# Designing a minibinder for a DUF1795 protein

A beta-sheet surface that mixes oily and charged side chains poses a chemical problem: a partner must cover nonpolar atoms without stranding charges away from water. Here that surface belongs to a DUF1795 domain-containing protein from an unclassified Niveispirillum, and the partner is a helical minibinder of 63 residues.

Target sequence: MRSYILQDFPSPHPPFAFNILMPKDWLWFEKEGRPTAPNGKPQLLIAYGDRGDTSLVEILALKTERPVVPADWLHEWLKANDYQILANRIIPAATGRNADVKARKMVKGRPVLFRIRTFQKDDYIYILHCFSDAETYPQVEQHFLVAAETFELTGNTKSTP

Starting binder: SLYIIFLDSFDNEEDEKKFEEMLEDDDSTEEELEDYVETHAVSDFADFIFIYLVLFFSRNRKR

The predicted pose of the binder on its target:
């Protein structure tokens, strides 16, 4: 029995359209808006979460005005926001170098664990910002990995897999 | 719960309670909620991420 369903995001603002697999019965919230320039914050496109209020997958986008290495950008952003990087690797891709990061942030003494991947397409960096409270994380990490492995931009981009 | 972790980001119970009242108010907009969190929550975490967490679960509770 499949435990995942295909989610599509048909954006009226290309190139943000994408497909992704999410756990069955997870909920979603769509943010209206456009990404800002690289000197701004990443902007949320949509979030998916479980009904138990323990886990989120946030899809963010940041417009770049010049060539940017996604892994370097992510590393600096995580340090600026007080993430503790636990593991970091670079995933080669046809259109760029993508990061795959496991991190932790303490929020008033409560640990939150993250699995974060970047994707670069055209003049945007996309971030799958996945996280849960630390107690839940081992039970949901596989969902974050499935999401990251199945994320596919389907909008009007200059290259496709 | 991630929502409880976010609520702990407010410095005091008054600010937390007012935020919860804004969430229950159908007239509150997404921008008003974001502005409130940016001005009243501790900014030692990526504020956009937790703002969107709270907005996500607030809207889903109305369903």

Nothing here is measured; structures and binding effects alike are computational predictions. Every mutation is in the binder, and each mutant is built from and compared with the working design, the best so far.

1. Problem: What comes of changing phenylalanine 6 to leucine and tyrosine 52 to tryptophan? Phe6 has no steady target contact, while Tyr52 rests on target Lys31 and Leu44. Solution: Predicted binding is essentially unchanged, and the working design stays. Trp52 meets target Asp53 and Leu56 instead, apparently an even trade.

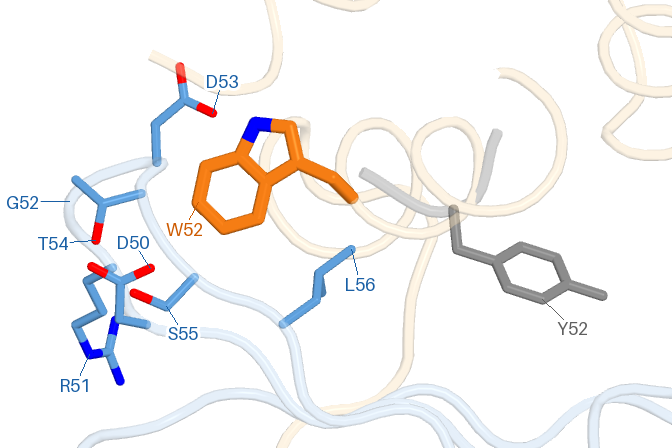
Tyrosine 52 to tryptophan near target Asp53 and Leu56, with the old side chain overlaid in gray, the new one orange and the target blue. Dashes in these pictures mark polar contacts in a single prediction; the discussion ignores those that don't recur across predictions.

2. Problem: What about glutamate 16 to alanine, isoleucine 51 to tryptophan, tyrosine 52 to tryptophan and phenylalanine 56 to leucine? Glu16 and Ile51 lack steady contacts, Tyr52 touches target Lys31 and Leu44, and Phe56 covers target Leu27 to Phe29, Ala47 to Gly49, and Leu56. Solution: Predicted binding is stronger, and this becomes the working design. The binder shifts, setting Trp51 on target Phe29, Lys31 and Leu44, and Trp52 on much of Phe56's former patch. The smaller leucine may make room for Trp52, though no mutation is isolated.

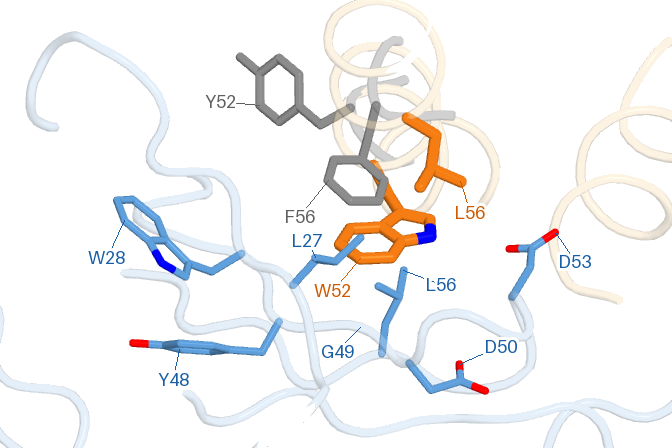
Tyrosine 52 to tryptophan and phenylalanine 56 to leucine, near target Leu27, Tyr48 and Gly49.

3. Problem: How do isoleucine 5 to valine, phenylalanine 10 to asparagine and phenylalanine 45 to tryptophan fare? Ile5 touches target Val107, Val112 and Asp133, Phe10's backbone hydrogen-bonds to target Lys108, and Phe45's partners include target Phe114 and Phe131. Solution: Predicted binding is far weaker. The mutant cannot be placed reliably, so contacts offer no explanation.

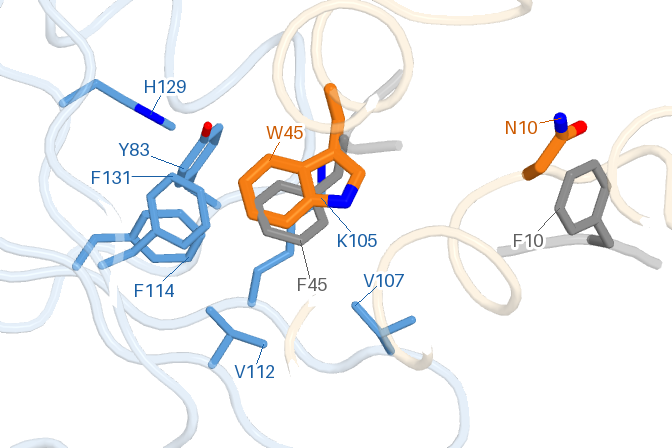
Phenylalanine 45 to tryptophan and phenylalanine 10 to asparagine, with target Val107, Phe114 and Phe131.

4. Problem: What follows from histidine 40 to leucine, phenylalanine 48 to asparagine and leucine 55 to asparagine? His40 has no steady partner, Phe48 lies against target Leu60, Trp77, His129 and Phe131, and Leu55 meets target Phe29. Solution: Much stronger predicted binding carries all three forward. Asn48 touches target Leu44, Asn55 stays on target Phe29, and binder Asp44 gains a salt bridge to target Lys41. Less bulk may let the helix settle better, but the credit belongs to the set.

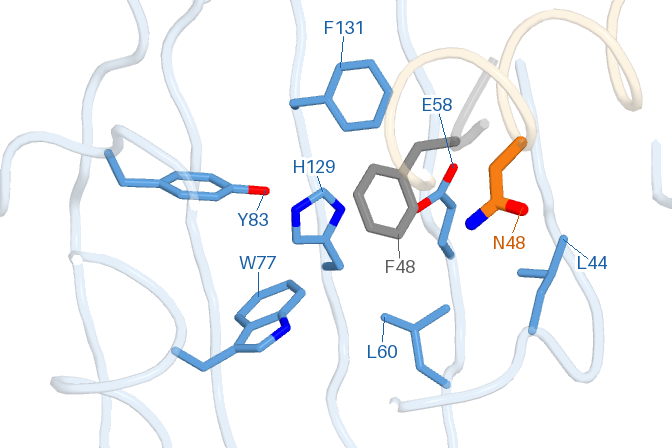
Phenylalanine 48 to asparagine, among target Leu44, Leu60 and Phe131.

5. Problem: What happens with leucine 2 to glutamine and tryptophan 51 to glutamine? Leu2 lies along target Asp53 to Leu56 and Phe131, and Trp51 covers target Phe29 to Lys31, Leu44 and Ala47. Solution: Binding is predicted to be much weaker, with no dependable pose. Polar amides probably substitute poorly at one or both hydrophobic contacts.

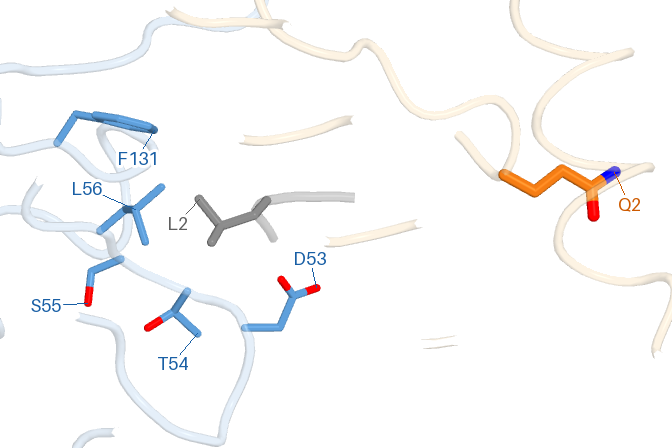
Leucine 2 to glutamine, overlaid on the earlier pose beside target Leu56 and Phe131.

6. Problem: What do tryptophan 52 to valine and arginine 61 to phenylalanine do? Trp52 now spans target Leu27 to Phe29, Ala47 to Gly49, and Leu56; Arg61 has no lasting contact. Solution: Predicted binding weakens sharply, and the placement is uncertain. Valine is probably too small to reach across these strands.

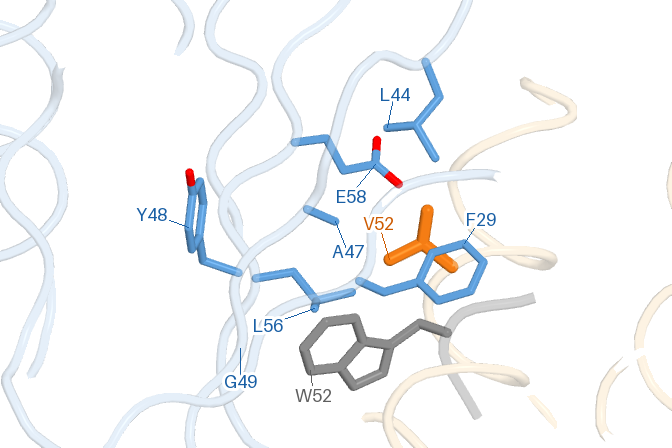
Tryptophan 52 to valine, by target Phe29, Tyr48 and Leu56.

7. Problem: How about aspartate 8 to leucine with arginine 61 to lysine? Asp8 touches target Val107 and forms a salt bridge with target Arg110, while Arg61 has no steady partner. Solution: The prediction is far weaker binding, without a trustworthy pose. Losing the charge pair is the likelier cause, since lysine preserves the charge at position 61.

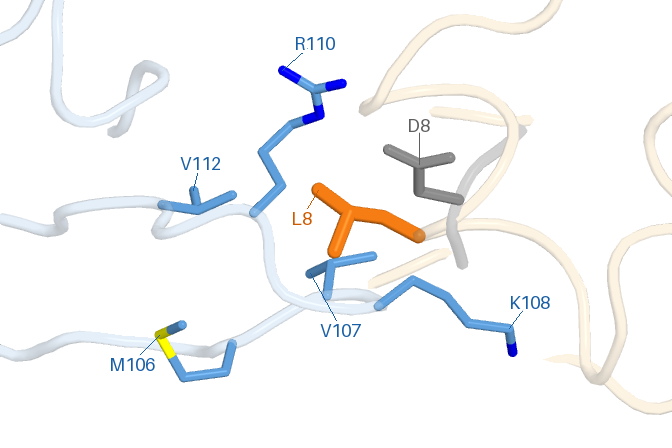
Aspartate 8 to leucine, overlaid on the earlier pose near target Val107 and Arg110.

8. Problem: Where do asparagine 48 to alanine and arginine 63 to tyrosine lead? Asn48 rests on target Leu44, and Arg63 makes no steady contact. Solution: Predicted binding is much weaker. Ala48 only grazes target Leu56 and Glu58, and Tyr63 brushes target Leu27 and Arg51. Losing the Leu44 contact may unsettle the helix.

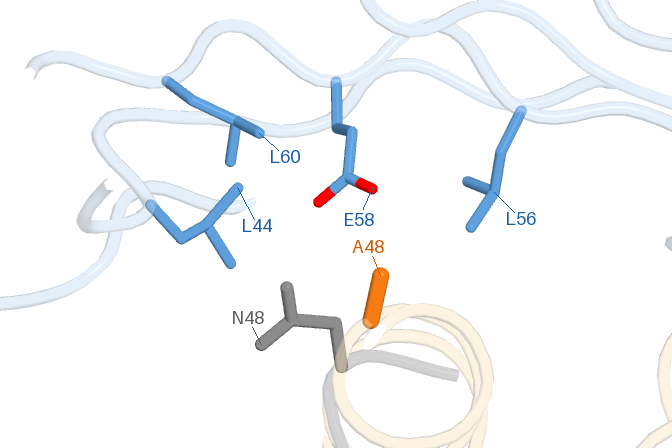
Asparagine 48 to alanine, near target Leu44, Leu56 and Glu58.

9. Problem: What results from serine 1 to lysine, aspartate 8 to leucine and phenylalanine 10 to tryptophan? The backbones of Ser1 and Phe10 hydrogen-bond to target Asp133 and Lys108 respectively, and Asp8 pairs with target Arg110. Solution: Computed binding is far weaker, and no reliable arrangement emerges. The missing aspartate is again a suspect.

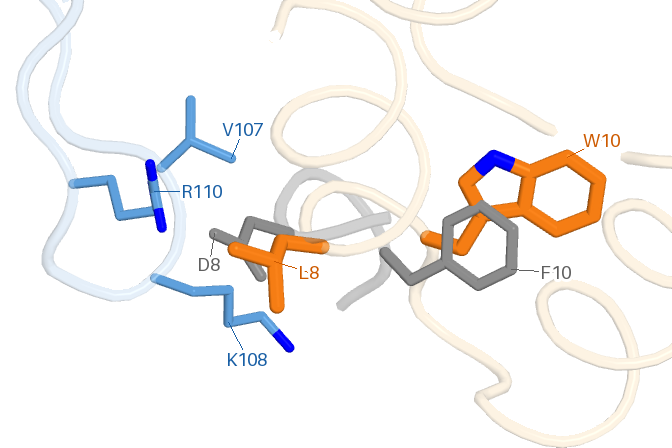
Aspartate 8 to leucine and phenylalanine 10 to tryptophan, by target Lys108 and Arg110.

10. Problem: What if the changes are aspartate 8 to valine and asparagine 55 to lysine? Asp8 bridges to target Arg110, and Asn55 touches target Phe29. Solution: Predicted binding becomes much weaker, leaving the pose in doubt. Three mutants lacking Asp8 now suggest that its charge matters, although each carries other mutations.

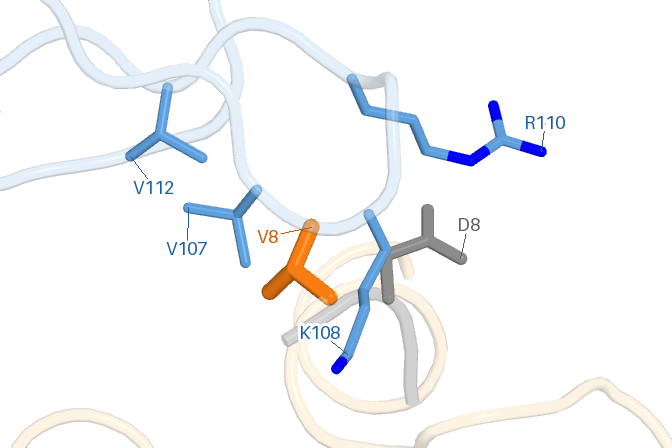
Aspartate 8 to valine, near target Val107 and Arg110.

11. Problem: How do serine 1 to isoleucine and asparagine 48 to serine play out? Ser1's backbone bonds to target Asp133, and Asn48 meets target Leu44. Solution: Far weaker binding is predicted. Ile1 makes a backbone hydrogen bond with target Asp53 as binder Tyr3 loses its own, and Ser48 bonds to target Glu58. The new bonds may merely displace better contacts.

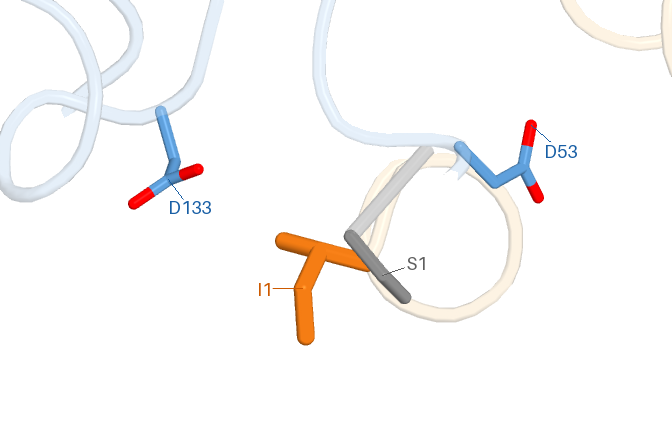
Serine 1 to isoleucine, with target Asp53 and Asp133.

12. Problem: What is the effect of tyrosine 3 to arginine and phenylalanine 45 to tryptophan? Tyr3's backbone bonds to target Asp53, and Phe45 sits among target Lys105, Phe114, His129 and Phe131. Solution: Predicted binding weakens greatly. Arg3 keeps the backbone bond, but Trp45 trades target His129 for Val107 and Val112, and binder Asp44 loses its salt bridge. The larger ring may nudge the helix out of position.

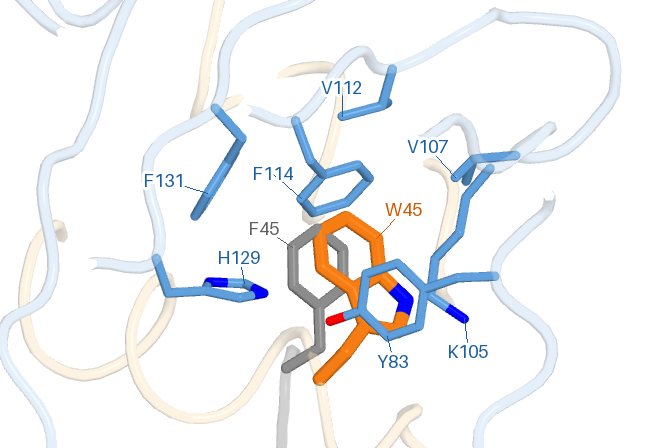
Phenylalanine 45 to tryptophan, among target Phe114, His129 and Phe131.

13. Problem: What about isoleucine 49 to glutamate, tryptophan 51 to phenylalanine, tryptophan 52 to glutamine and asparagine 55 to phenylalanine? Ile49 touches target Phe131, and the other three gather around target Phe29. Solution: The mutant has much weaker predicted binding and no credible pose. Removing both indole rings and putting a charge beside an aromatic surface could each contribute.

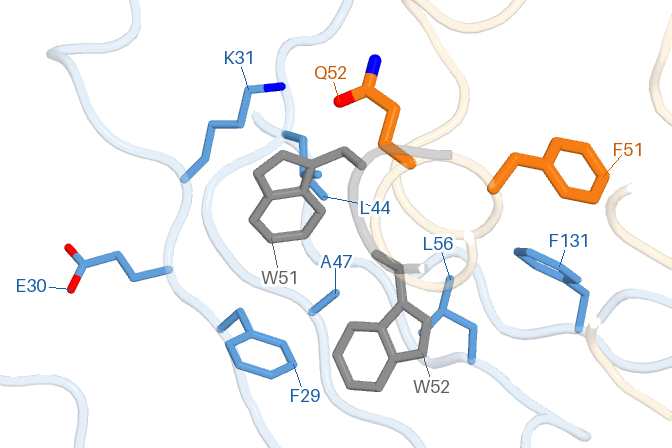
Tryptophan 52 to glutamine and tryptophan 51 to phenylalanine, overlaid on the earlier pose near target Phe29 and Leu44.

14. Problem: How does the binder take isoleucine 5 to methionine and phenylalanine 45 to glycine? Ile5 touches target Val112 and Asp133, while Phe45 occupies the patch around target Phe114. Solution: Predicted binding is far weaker. Met5 adds a contact with target Arg110, but Gly45 holds nothing steadily and binder Asp44's salt bridge disappears. Glycine likely leaves the patch bare and loosens the helix.

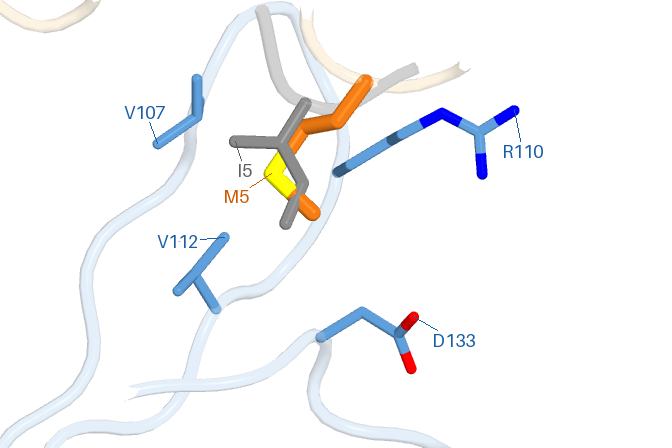
Isoleucine 5 to methionine, near target Arg110, Val112 and Asp133.

15. Problem: What do glutamate 32 to aspartate and arginine 59 to tyrosine bring? Neither old residue contacts the target consistently. Solution: Binding is predicted to be stronger, and both join the working design. Tyr59 lies against target Leu27 and Phe29, while Asp32 has no steady contact, so wider hydrophobic coverage is the likely reason.

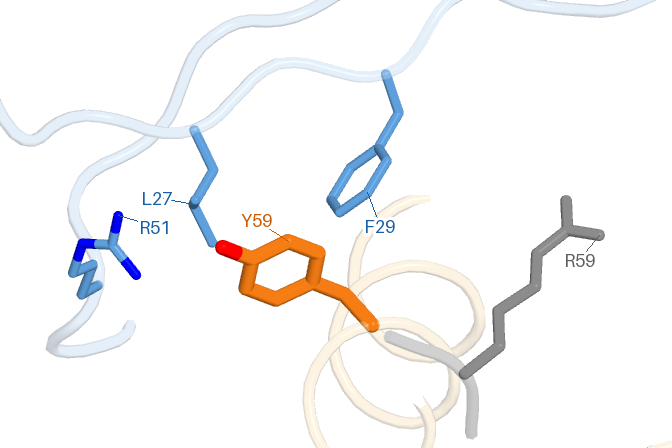
Arginine 59 to tyrosine, beside target Leu27, Phe29 and Arg51.

16. Problem: What comes of leucine 2 to phenylalanine and leucine 56 to tyrosine? Leu2 follows target Asp53 to Leu56, while the binder's own Leu56 only skims target Leu27 and Phe29. Solution: Predicted binding turns much weaker. Phe2 keeps the old contacts and adds target Ser132, and Tyr56 reaches target Leu27, Arg51 and Asp53. These added contacts do not explain the loss.

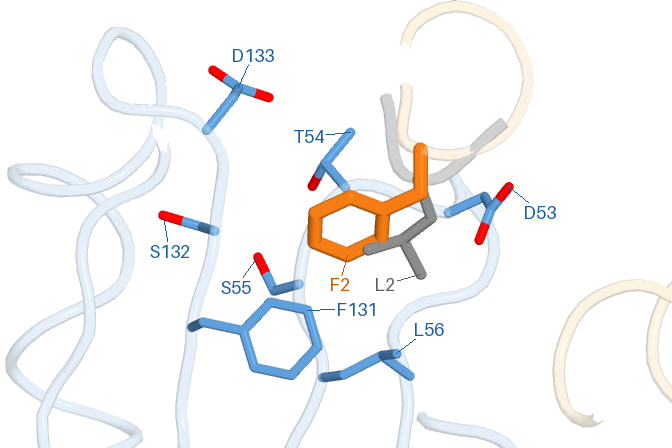
Leucine 2 to phenylalanine, near target Asp53, Phe131 and Ser132.

17. Problem: How do asparagine 48 to histidine and isoleucine 49 to threonine fare? The old residues touch target Leu44 and Phe131 respectively. Solution: Modelled binding is far weaker. His48 bonds to target Glu58, Thr49 stays on target Phe131, and binder Phe45 loses target Lys105 and His129. Disturbed packing, or threonine's greater polarity, may be responsible.

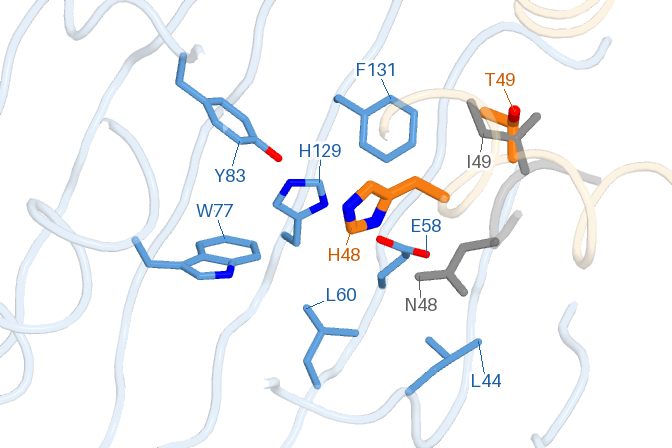
Asparagine 48 to histidine and isoleucine 49 to threonine, by target Glu58, His129 and Phe131.

18. Problem: What happens with phenylalanine 10 to isoleucine and arginine 63 to glutamine? Phe10, in a loop, bonds through its backbone to target Lys108, and Arg63 has no steady partner. Solution: Predicted binding is stronger, and both mutations are kept. Ile10 retains the bond, Gln63 stays free, and binder Asp8 now also touches target Lys108. The loop may sit better, but the contacts explain little.

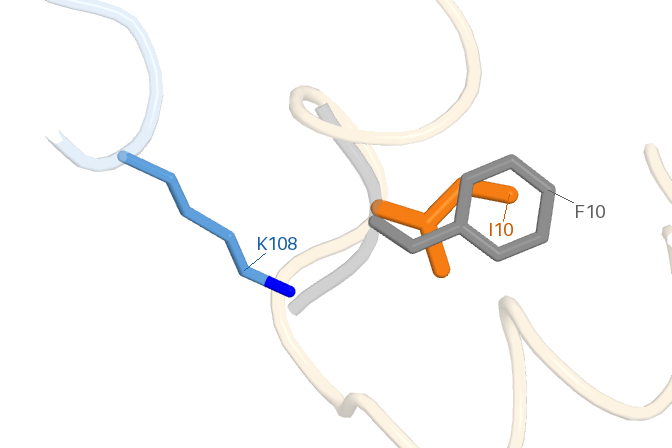
Phenylalanine 10 to isoleucine, beside target Lys108.

The best design combines mutants 2, 4, 15 and 18. Its interface is confidently modelled, and its predicted binding is far stronger than the starting binder's.

Final binder: SLYIIFLDSIDNEEDAKKFEEMLEDDDSTEEDLEDYVETLAVSDFADNIFWWLVNLFSYNRKQ

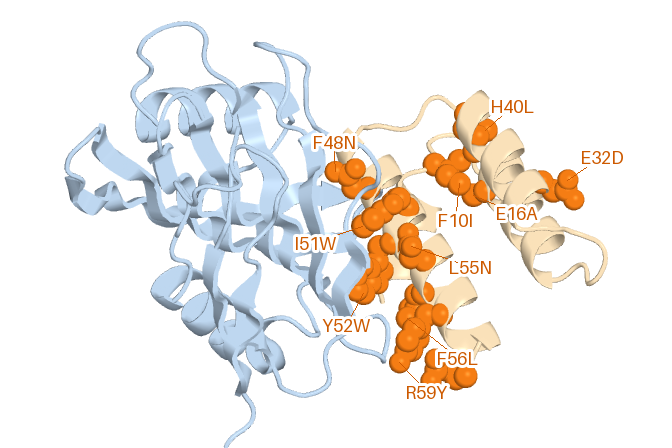
The final complex, with the target pale blue, the binder pale orange and the changed side chains as orange spheres.

The predictions favor a binder whose fourth helix lays aromatic rings across the sheet: Phe45 by target Phe114 and Phe131, Trp51 and Trp52 around target Phe29, and Tyr59 on target Leu27, with a hydrogen bond to target Arg51. Among these they favor nonpolar Ile49 and the modestly sized Asn48 and Asn55. In the first helix, Leu2 supplies aliphatic packing and a backbone bond to target Asp53. Acidic Asp8 and Asp44 pair with target Arg110 and Lys41.

The predictions argue against removing the charge at binder position 8, shrinking either tryptophan, or replacing Leu2, Phe45 or Asn48, even when the replacement adds contacts. Because the mutations come in groups, each of these preferences remains an inference.